The starting design is a 114-residue nanobody (VHH) that sits across helices and loops of its target, malonic semialdehyde reductase from Bacillota.

Target sequence: MFTELVMKTRSYRNFDNSVRLSARELTRWIDLCRFTPSSANRQPLKFAYAFRPEDCERILPHLGWAGYLTEKPPYPGKEPAAYILICNDTSISPNCPDTDVGICAQTIVLAAMEAGIGACMIGSINKGALSEIFSLPETIVPRLIIALGAPAEKVVLTDAVDGNIKYYRNEAKTHYVPKRPLSEILLPEIK

Starting nanobody: QVQLVESGGGLVQAGGSLRLSCAASGSISSSYRRGWYRQAPGKQRELVAAINSFGDIYYADSVKGRFTLSRDNAKNTVYLQMNSLKPEDTAVYYCNVRSVNDYWGQGTQVTVSS

Backbone model:
Amino acid sequence: MFTELVMKTRSYRNFDNSVRLSARELTRWIDLCRFTPSSANRQPLKFAYAFRPEDCERILPHLGWAGYLTEKPPYPGKEPAAYILICNDTSISPNCPDTDVGICAQTIVLAAMEAGIGACMIGSINKGALSEIFSLPETIVPRLIIALGAPAEKVVLTDAVDGNIKYYRNEAKTHYVPKRPLSEILLPEIK
Amino acid sequence: QVQLVESGGGLVQAGGSLRLSCAASGSISSSYRRGWYRQAPGKQRELVAAINSFGDIYYADSVKGRFTLSRDNAKNTVYLQMNSLKPEDTAVYYCNVRSVNDYWGQGTQVTVSS
Repeated sequence: MFTELVMKTRSYRNFDNSVRLSARELTRWIDLCRFTPSSANRQPLKFAYAFRPEDCERILPHLGWAGYLTEKPPYPGKEPAAYILICNDTSISPNCPDTDVGICAQTIVLAAMEAGIGACMIGSINKGALSEIFSLPETIVPRLIIALGAPAEKVVLTDAVDGNIKYYRNEAKTHYVPKRPLSEILLPEIK
Repeated sequence: QVQLVESGGGLVQAGGSLRLSCAASGSISSSYRRGWYRQAPGKQRELVAAINSFGDIYYADSVKGRFTLSRDNAKNTVYLQMNSLKPEDTAVYYCNVRSVNDYWGQGTQVTVSS
């Protein structure tokens, strides 16, 4: 059911690295982004992927993980199995449409979770290093990377209390994600 | 719900062969991964082989060339053909279905004597 898919599609930051992904899976998920809405139908996003262990090892040091946690994931041996890099093509749109990026990223992570693959969207990236690793043309500018793999951690939704939305972990490394109640996010009806 | 039934485990001499089967009952999503894990006493469970819904297959380095994973969609069953077995292959073998939900079999013992 769609509700269950949404609830299970958490940010996962530790993975069973022995579960590998294929180019066919990654390109299938990217292909879905051809059908999502785009501002003025410009479709300026470009996608790259990596799934070979050696390429994933080159990418990992250039990503910023989990700002609220003292011990930073991924823990040793639990690194992502693949990445999808979302870029803006500045020859199509000089300004990156962040709405388009969000729509495509969420589409990819939902499609991955349908196959039991967890993901994490990472905006804190070294764009220069990633441009070099992926051999990107100068007009293609990285915006967001999606880390992918079979989840190897427990992630639990909780209710936010008194506006406290910081994610945290217990001693068993269970990751808790507080969510604001509907009453805080729903604006009044039109008068 | 998905139920997994494993078969084909047992005792075999080194160099021998076994074929494991994992039949699934119930509804499996069209996007899935199926595979075999194993766990030896005192060790962590490790992935042995897996197949995705496209038919792409992955093997652990320790079993490449000796084990073959296959799938029969008509019987909703995956097989693990294990050849050139070594004492190090001794473990409980678990089949798995990974999709939105994660399902496991009860495990079947494989013992390889020297």

Residues are numbered sequentially along each chain, not by an antibody scheme. In the binder's CDR1, Arg33 forms a salt bridge with target Glu25. CDR2 lies along the target's Arg20, Ser22, Arg24, Glu25 and Arg28, while CDR3 reaches its Glu4, Leu5, Lys8, Glu114 and Gly116. Every structure and every change in binding described here is a computational prediction, unconfirmed by experiment.

What does Tyr32His, in CDR1, do to the starting design?

Result: The predicted effect is about neutral, and the starting design stays. Tyr32 only grazes target Ala115, and histidine finds no lasting partner. The binder's Ser31 and Arg33 lose some packing, apparently at little cost.

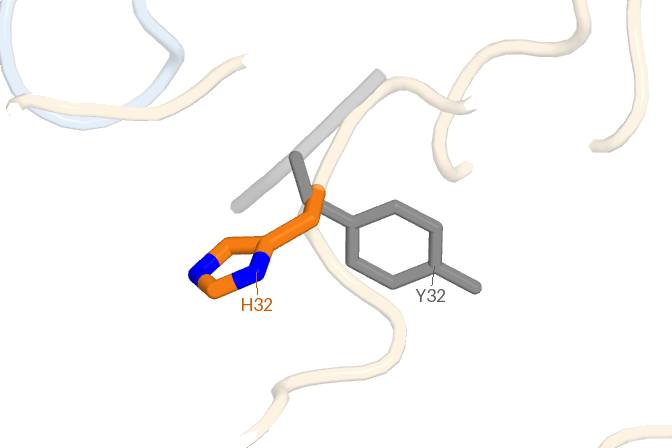
Tyr32His, with the old side chain gray and the new one orange; target residues, blue in close-ups, are too distant to be drawn here. Only one of the repeated predictions is pictured each time, with dashes for its possible hydrogen bonds; only those that persist from model to model count as bonds in the text.

How does Asp56Lys, in CDR2, fare?

Result: The variant is a far poorer predicted binder and is dropped. Asp56 hydrogen-bonds to target Ser22 and forms a salt bridge with Arg24. With lysine, the binder cannot be placed reliably, plausibly because a positive charge now faces the arginine.

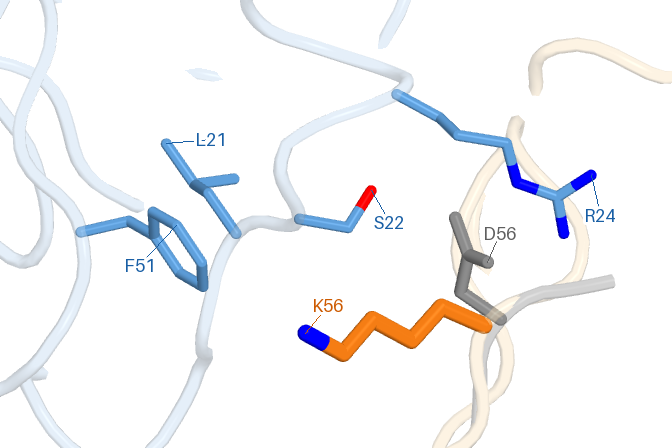
Asp56Lys, laid onto the earlier design's pose, near target Leu21, Ser22 and Arg24.

What follows from Tyr58Leu, also in CDR2?

Result: It scores below the starting design, so tyrosine stays. Tyr58 rests against target Arg20, and a flat ring may suit arginine better than branched leucine does. The variant's pose is too uncertain to show what replaces that contact.

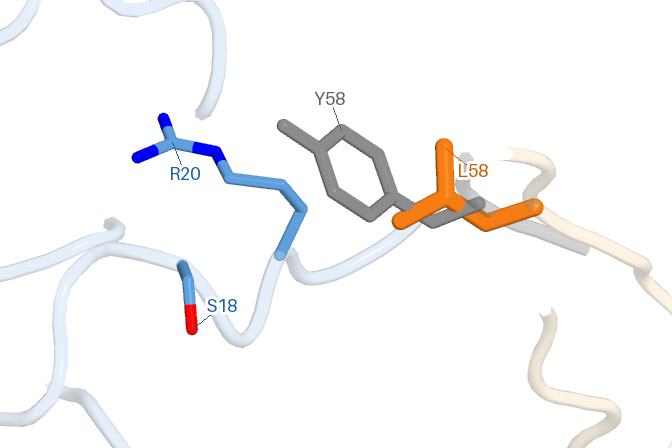
Tyr58Leu beside target Ser18 and Arg20.

How does the calculation treat Ser99Leu + Asn101Glu, in CDR3?

Result: The pair is strongly disfavored and is discarded. Ser99 skims target residues 113 to 116, while Asn101 hydrogen-bonds to target Glu4 and Lys8. The variant has no dependable pose. Leucine may crowd the site, or glutamate may repel Glu4, but the two effects cannot be separated.

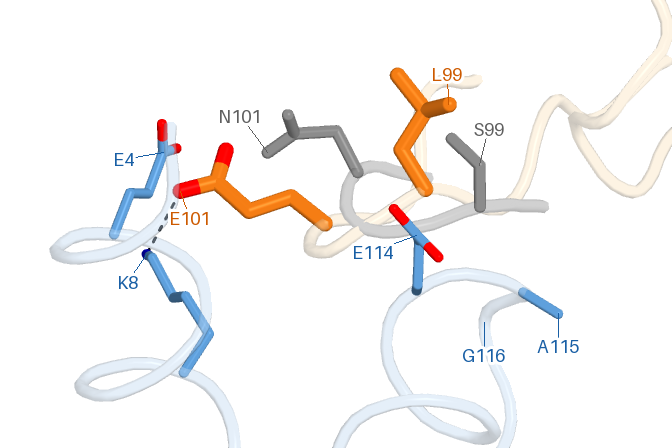
Ser99Leu + Asn101Glu with target Glu4, Lys8, Glu114, Ala115 and Gly116.

What happens when Phe54Gly removes a ring from CDR2?

Result: The mutation is predicted to impair binding and is not kept. Phe54 lies against target Arg24, Glu25 and Arg28, whereas glycine retains only the backbone hydrogen bond to Arg24. Binder Ser53 gains hydrogen bonds to Glu25 and Arg28, but these seem not to repay the packing lost here and in CDR1.

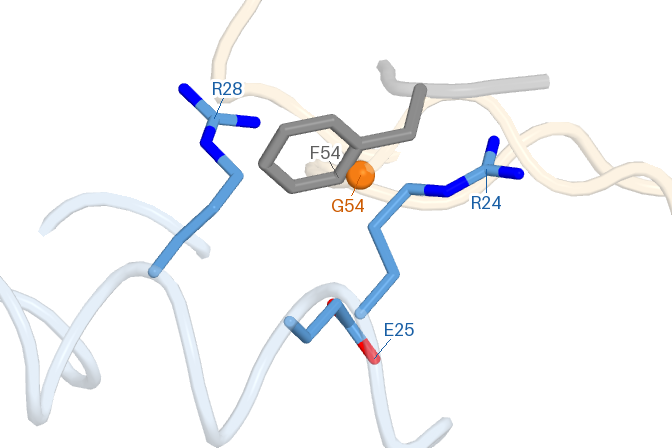
Phe54Gly facing target Arg24, Glu25 and Arg28.

Where does Arg33His, in CDR1, leave the design?

Result: The variant is a better predicted binder and becomes the best design so far. Besides its salt bridge, Arg33 touches target Val19 and Ile117 and hydrogen-bonds to the Arg20 backbone. Histidine engages only target Glu25, through a hydrogen bond and packing. The binder's Tyr58 and Arg98 now reach target Val19, while its Ser31, Leu47 and Phe54 give up some contact. The shorter side chain may let its neighbors settle closer, though the contacts alone do not explain the gain.

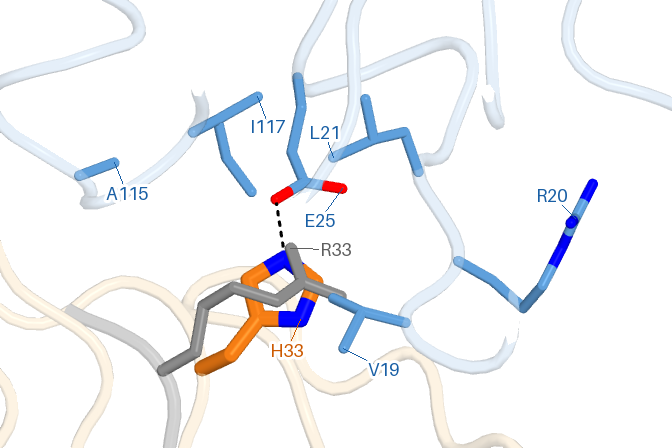
Arg33His among target Val19, Arg20, Glu25 and Ile117.

With His33 in place, what does Arg98Leu + Val100Thr do in CDR3?

Result: The predicted effect is strongly negative, and neither mutation is kept. Arg98 spans target Val19, Gly116 and Ala150, but leucine reaches only Gly116. Val100, now against target Lys8 and Met113, gives way to a threonine that hydrogen-bonds with Lys8 and the backbone of Met113 and Glu114. Lost reach at position 98 may outweigh those bonds, although either mutation could be responsible.

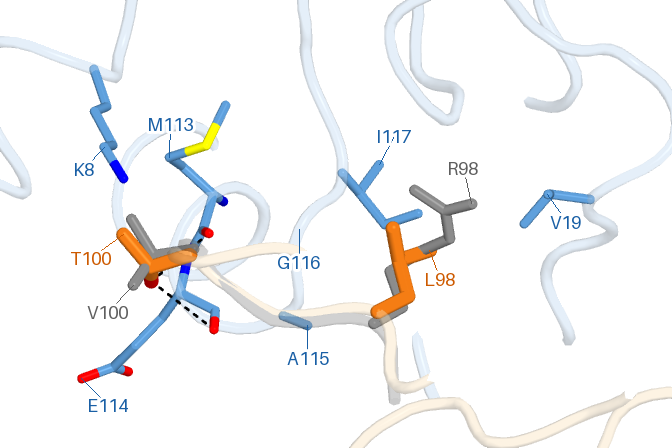
Arg98Leu + Val100Thr with target Lys8, Val19, Met113, Glu114 and Gly116.

How does Tyr32Glu + Val100Ala, spanning CDR1 and CDR3, compare?

Result: It scores above the best design so far, and both mutations carry forward. Position 32 goes from marginal contact to none that lasts. Ala100 trades valine's packing for contact with target Glu114, and its backbone hydrogen-bonds to target Lys8 and the Glu114 backbone. Binder Phe54 regains its bond to target Arg24, while binder Asn101 loses its bond to Glu4. A closer backbone fit may help, but neither mutation is tested alone.

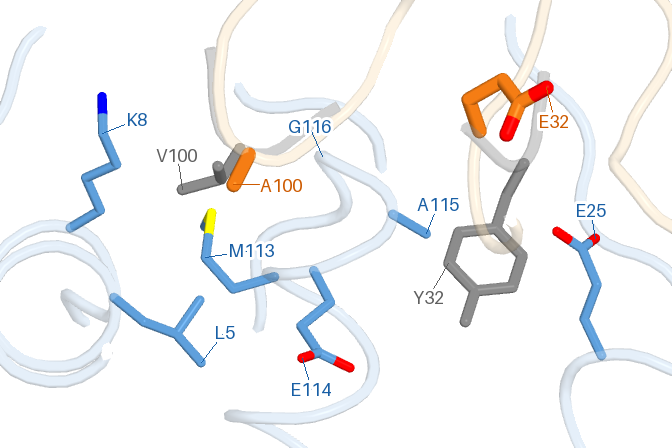
Tyr32Glu + Val100Ala near target Lys8, Glu25, Met113 and Glu114.

What comes of Arg98Lys, a CDR3 mutation that preserves the charge?

Result: The calculation disfavors it, so arginine remains. Lysine still meets target Ala150 but leaves Val19 and Gly116. Binder Asp56 also loses target Ser22, although framework Tyr37 gains a hydrogen bond to target Asp16. Arginine's length and broad tip appear to supply something that charge alone does not.

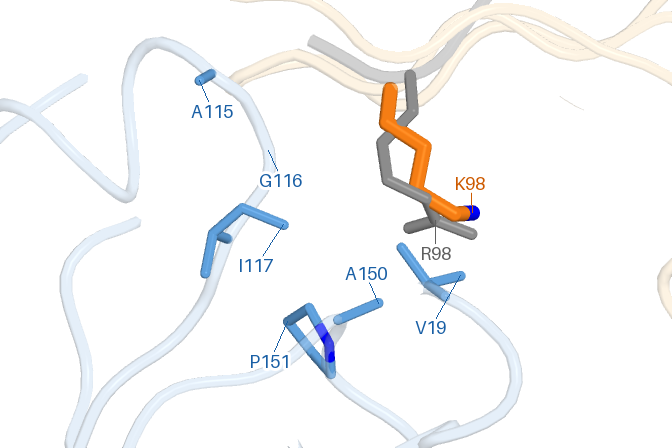
Arg98Lys beside target Val19, Gly116 and Ala150.

What is the effect of Ser31Gly + Ser99Thr, in CDR1 and CDR3?

Result: Predicted binding is essentially unchanged, and the pair is not adopted. Glycine loosens Ser31's contact with target Ala115, and threonine brushes the same target stretch as Ser99. Both positions seem to tolerate these small side chains.

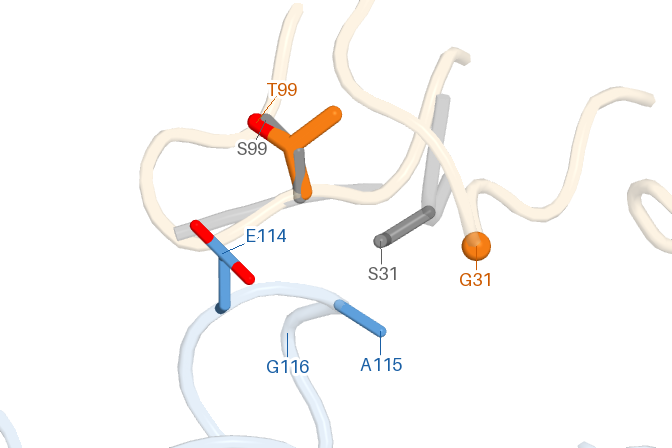
Ser31Gly + Ser99Thr alongside target Glu114, Ala115 and Gly116.

How does His33Tyr + Asp56Ser, in CDR1 and CDR2, turn out?

Result: The variant scores far below the best design so far and is set aside. His33 bonds to target Glu25, and Asp56 to Ser22 and Arg24, but their replacements yield no trustworthy pose. Serine cannot form the salt bridge, a likely cost, and tyrosine's bulk may contribute.

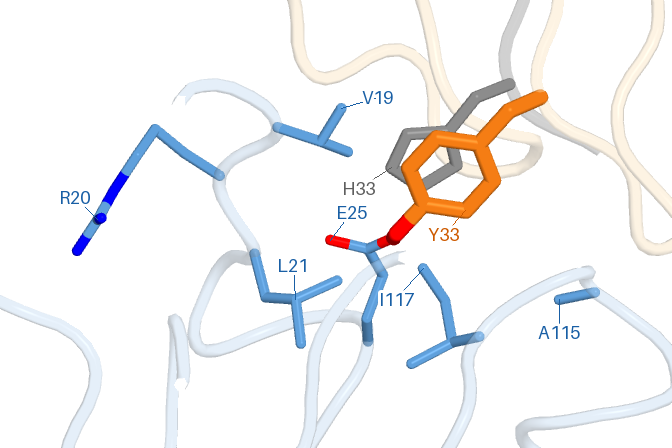
His33Tyr with target Val19, Arg20, Glu25 and Ile117.

What does Ala100Ile + Asp102Gln do in CDR3?

Result: The pair is predicted to improve binding and gives the best design so far. Ile100 keeps alanine's backbone hydrogen bonds and packs against target Glu4, Leu5 and Lys8, probably suiting the leucine and the nonpolar stems of the charged residues. Binder Ser99 gains a backbone hydrogen bond with target Gly116. Position 102 has no persistent contact before or after, though removing its charge could still matter.

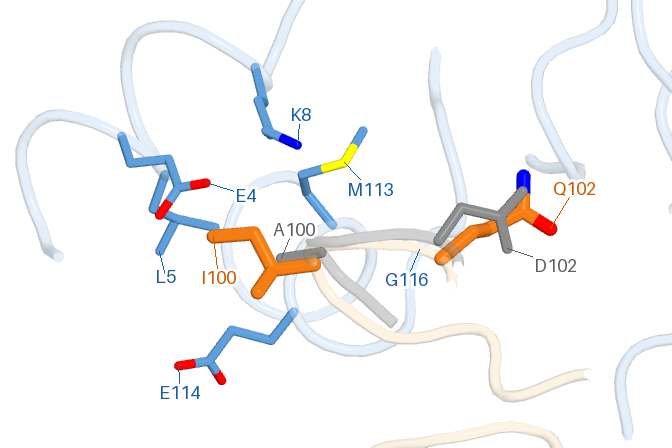
Ala100Ile + Asp102Gln near target Glu4, Leu5, Lys8, Glu114 and Gly116.

How does this design respond to Arg98Ala, in CDR3?

Result: Predicted binding falls sharply, and arginine is retained. Arg98 now rests on target Gly116 alone, and alanine scarcely reaches Ala115 or Gly116. So small a contact change hardly explains the size of the loss, but the direction agrees with the lysine and leucine variants.

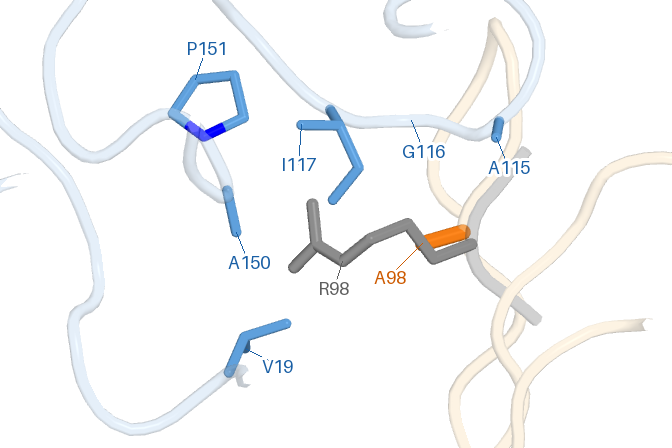
Arg98Ala facing target Val19, Ala115, Gly116 and Ala150.

What is predicted for Ser29Lys + His33Met, both in CDR1?

Result: This is a much poorer predicted binder, and it is dropped. Ser29 only skirts target Glu114, and lysine holds no contact. Methionine loses histidine's hydrogen bond and packing with target Glu25, while binder Tyr58 gains a bond to the target's Arg20 backbone. Losing Glu25 is a plausible cause, but the lysine cannot be ruled out.

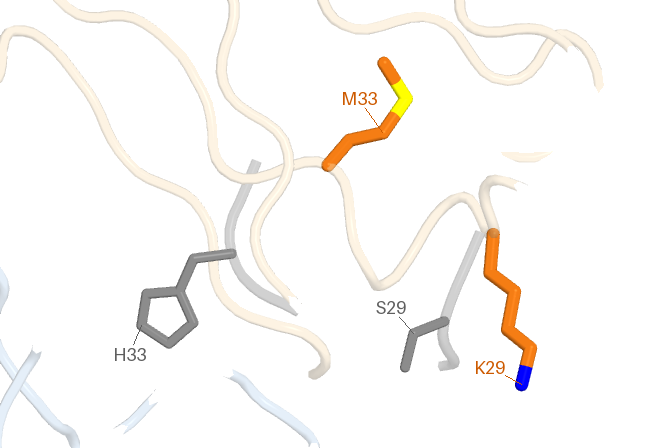
Ser29Lys + His33Met, with the old binder laid onto the new pose and no target residue near enough to draw.

Where does Phe54Tyr + Tyr58Asn, in CDR2, stand?

Result: Its predicted effect is negative, so both original rings stay. Tyr54 keeps the backbone bond to target Arg24 but no longer packs against it. Asn58 still meets target Arg20 and exchanges contact with Val19 for a hydrogen bond to the Ser18 backbone. The binder's His33 and Asn52 also stop packing against target Glu25, suggesting a looser fit overall.

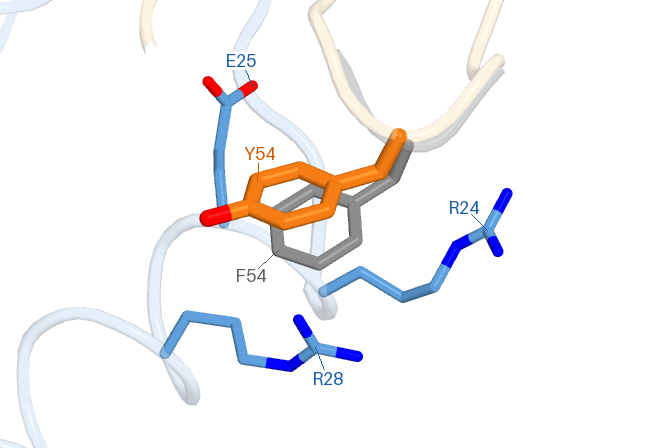
Phe54Tyr beside target Arg24, Glu25 and Arg28.

What happens with Asp56Ala + Ser99Gly, in CDR2 and CDR3?

Result: The calculation disfavors the pair, which is not kept. Alanine loses the salt bridge to target Arg24 and the hydrogen bond to Ser22. Gly99 preserves the backbone bond with target Gly116, and binder Ile100 adds contact with Glu114. Position 56 is thus the likelier cause, although glycine may also loosen the loop.

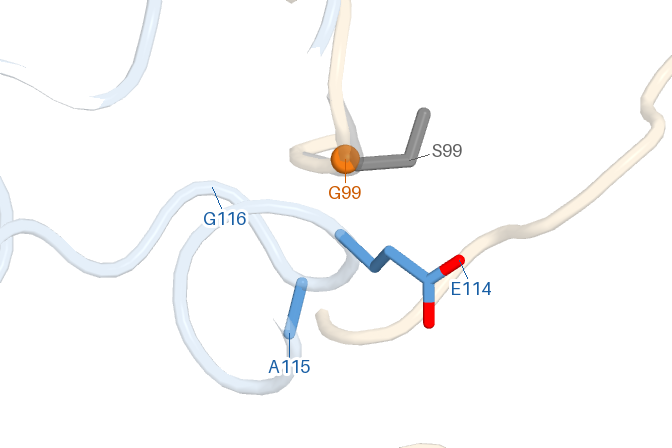
Ser99Gly next to target Glu114, Ala115 and Gly116.

How does Phe54Trp + Ile100Trp, in CDR2 and CDR3, fare?

Result: It is predicted to impair binding greatly and is discarded. Trp54 keeps phenylalanine's contacts. Trp100 retains the backbone bonds and stops packing against target Lys8, but adds Met1 and Glu114. These contacts do not explain the drop; strain from the larger rings is one possibility.

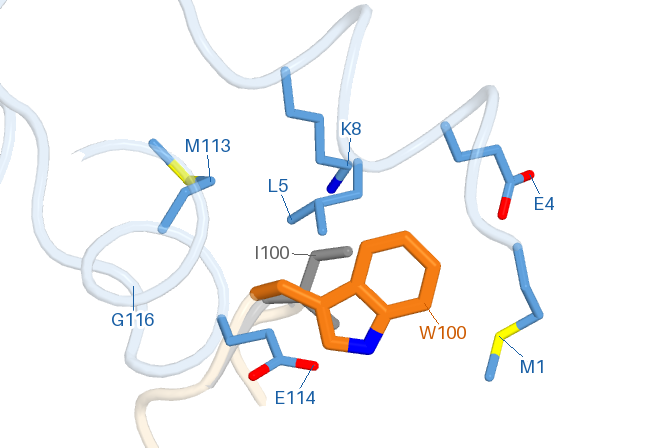
Ile100Trp among target Met1, Glu4, Leu5, Lys8 and Glu114.

What does His33Tyr + Tyr58Phe, in CDR1 and CDR2, bring?

Result: The variant scores below the best design so far and is not adopted. Tyr33 keeps histidine's interactions with target Glu25 and adds contact with Ala115 and Ile117. Phe58 stays on target Arg20 but shifts from Val19 to Leu21. A larger residue at 33 may displace its neighbors, or the missing hydroxyl at 58 may matter.

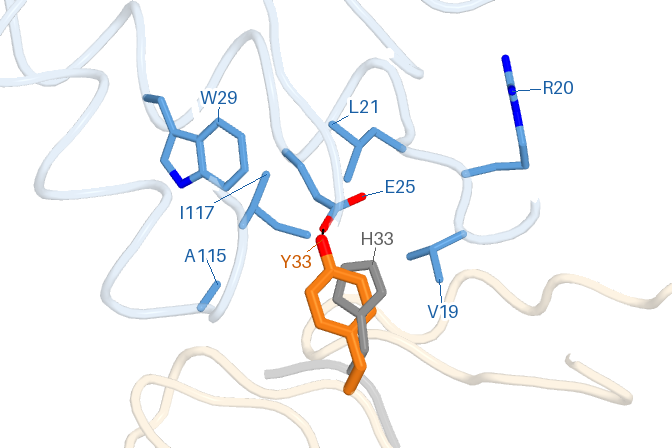
His33Tyr with target Val19, Leu21, Glu25, Ala115 and Ile117.

The overall best design carries Tyr32Glu + Arg33His + Val100Ile + Asp102Gln relative to the start. It is a far better predicted binder, and its interface is modelled with confidence.

Final nanobody: QVQLVESGGGLVQAGGSLRLSCAASGSISSSEHRGWYRQAPGKQRELVAAINSFGDIYYADSVKGRFTLSRDNAKNTVYLQMNSLKPEDTAVYYCNVRSINQYWGQGTQVTVSS

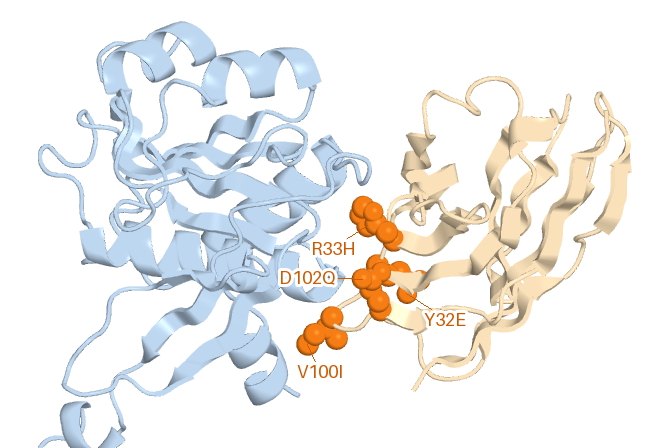
The whole final complex, with the target pale blue, the binder pale orange and the side chains that differ from the start as orange spheres.

Along the target's stretch from Val19 to Arg28, the predictions favor a binder that combines polar partners with aromatic packing. That means a compact histidine at 33 to hydrogen-bond with target Glu25, aspartate at 56 for Ser22 and Arg24, phenylalanine at 54 against the helix, and tyrosine at 58 against Val19 and Arg20.

In CDR3, they favor arginine at 98 beside target Gly116, a small residue at 99, and a medium-sized hydrophobic side chain at 100 whose backbone bonds to target Lys8 and Glu114. Binder Asn101 links target Glu4 and Lys8. The preferences at 99 to 101 are less certain because they come from paired mutations, as does any benefit from the binder's Glu32 and Gln102, which make no lasting contact.

The calculations argue against removing or reversing the charge at 56, shortening 98, stripping the rings from 54 or 58, and placing tryptophan at both 54 and 100. Extra contacts or hydrogen bonds do not by themselves make a better predicted binder.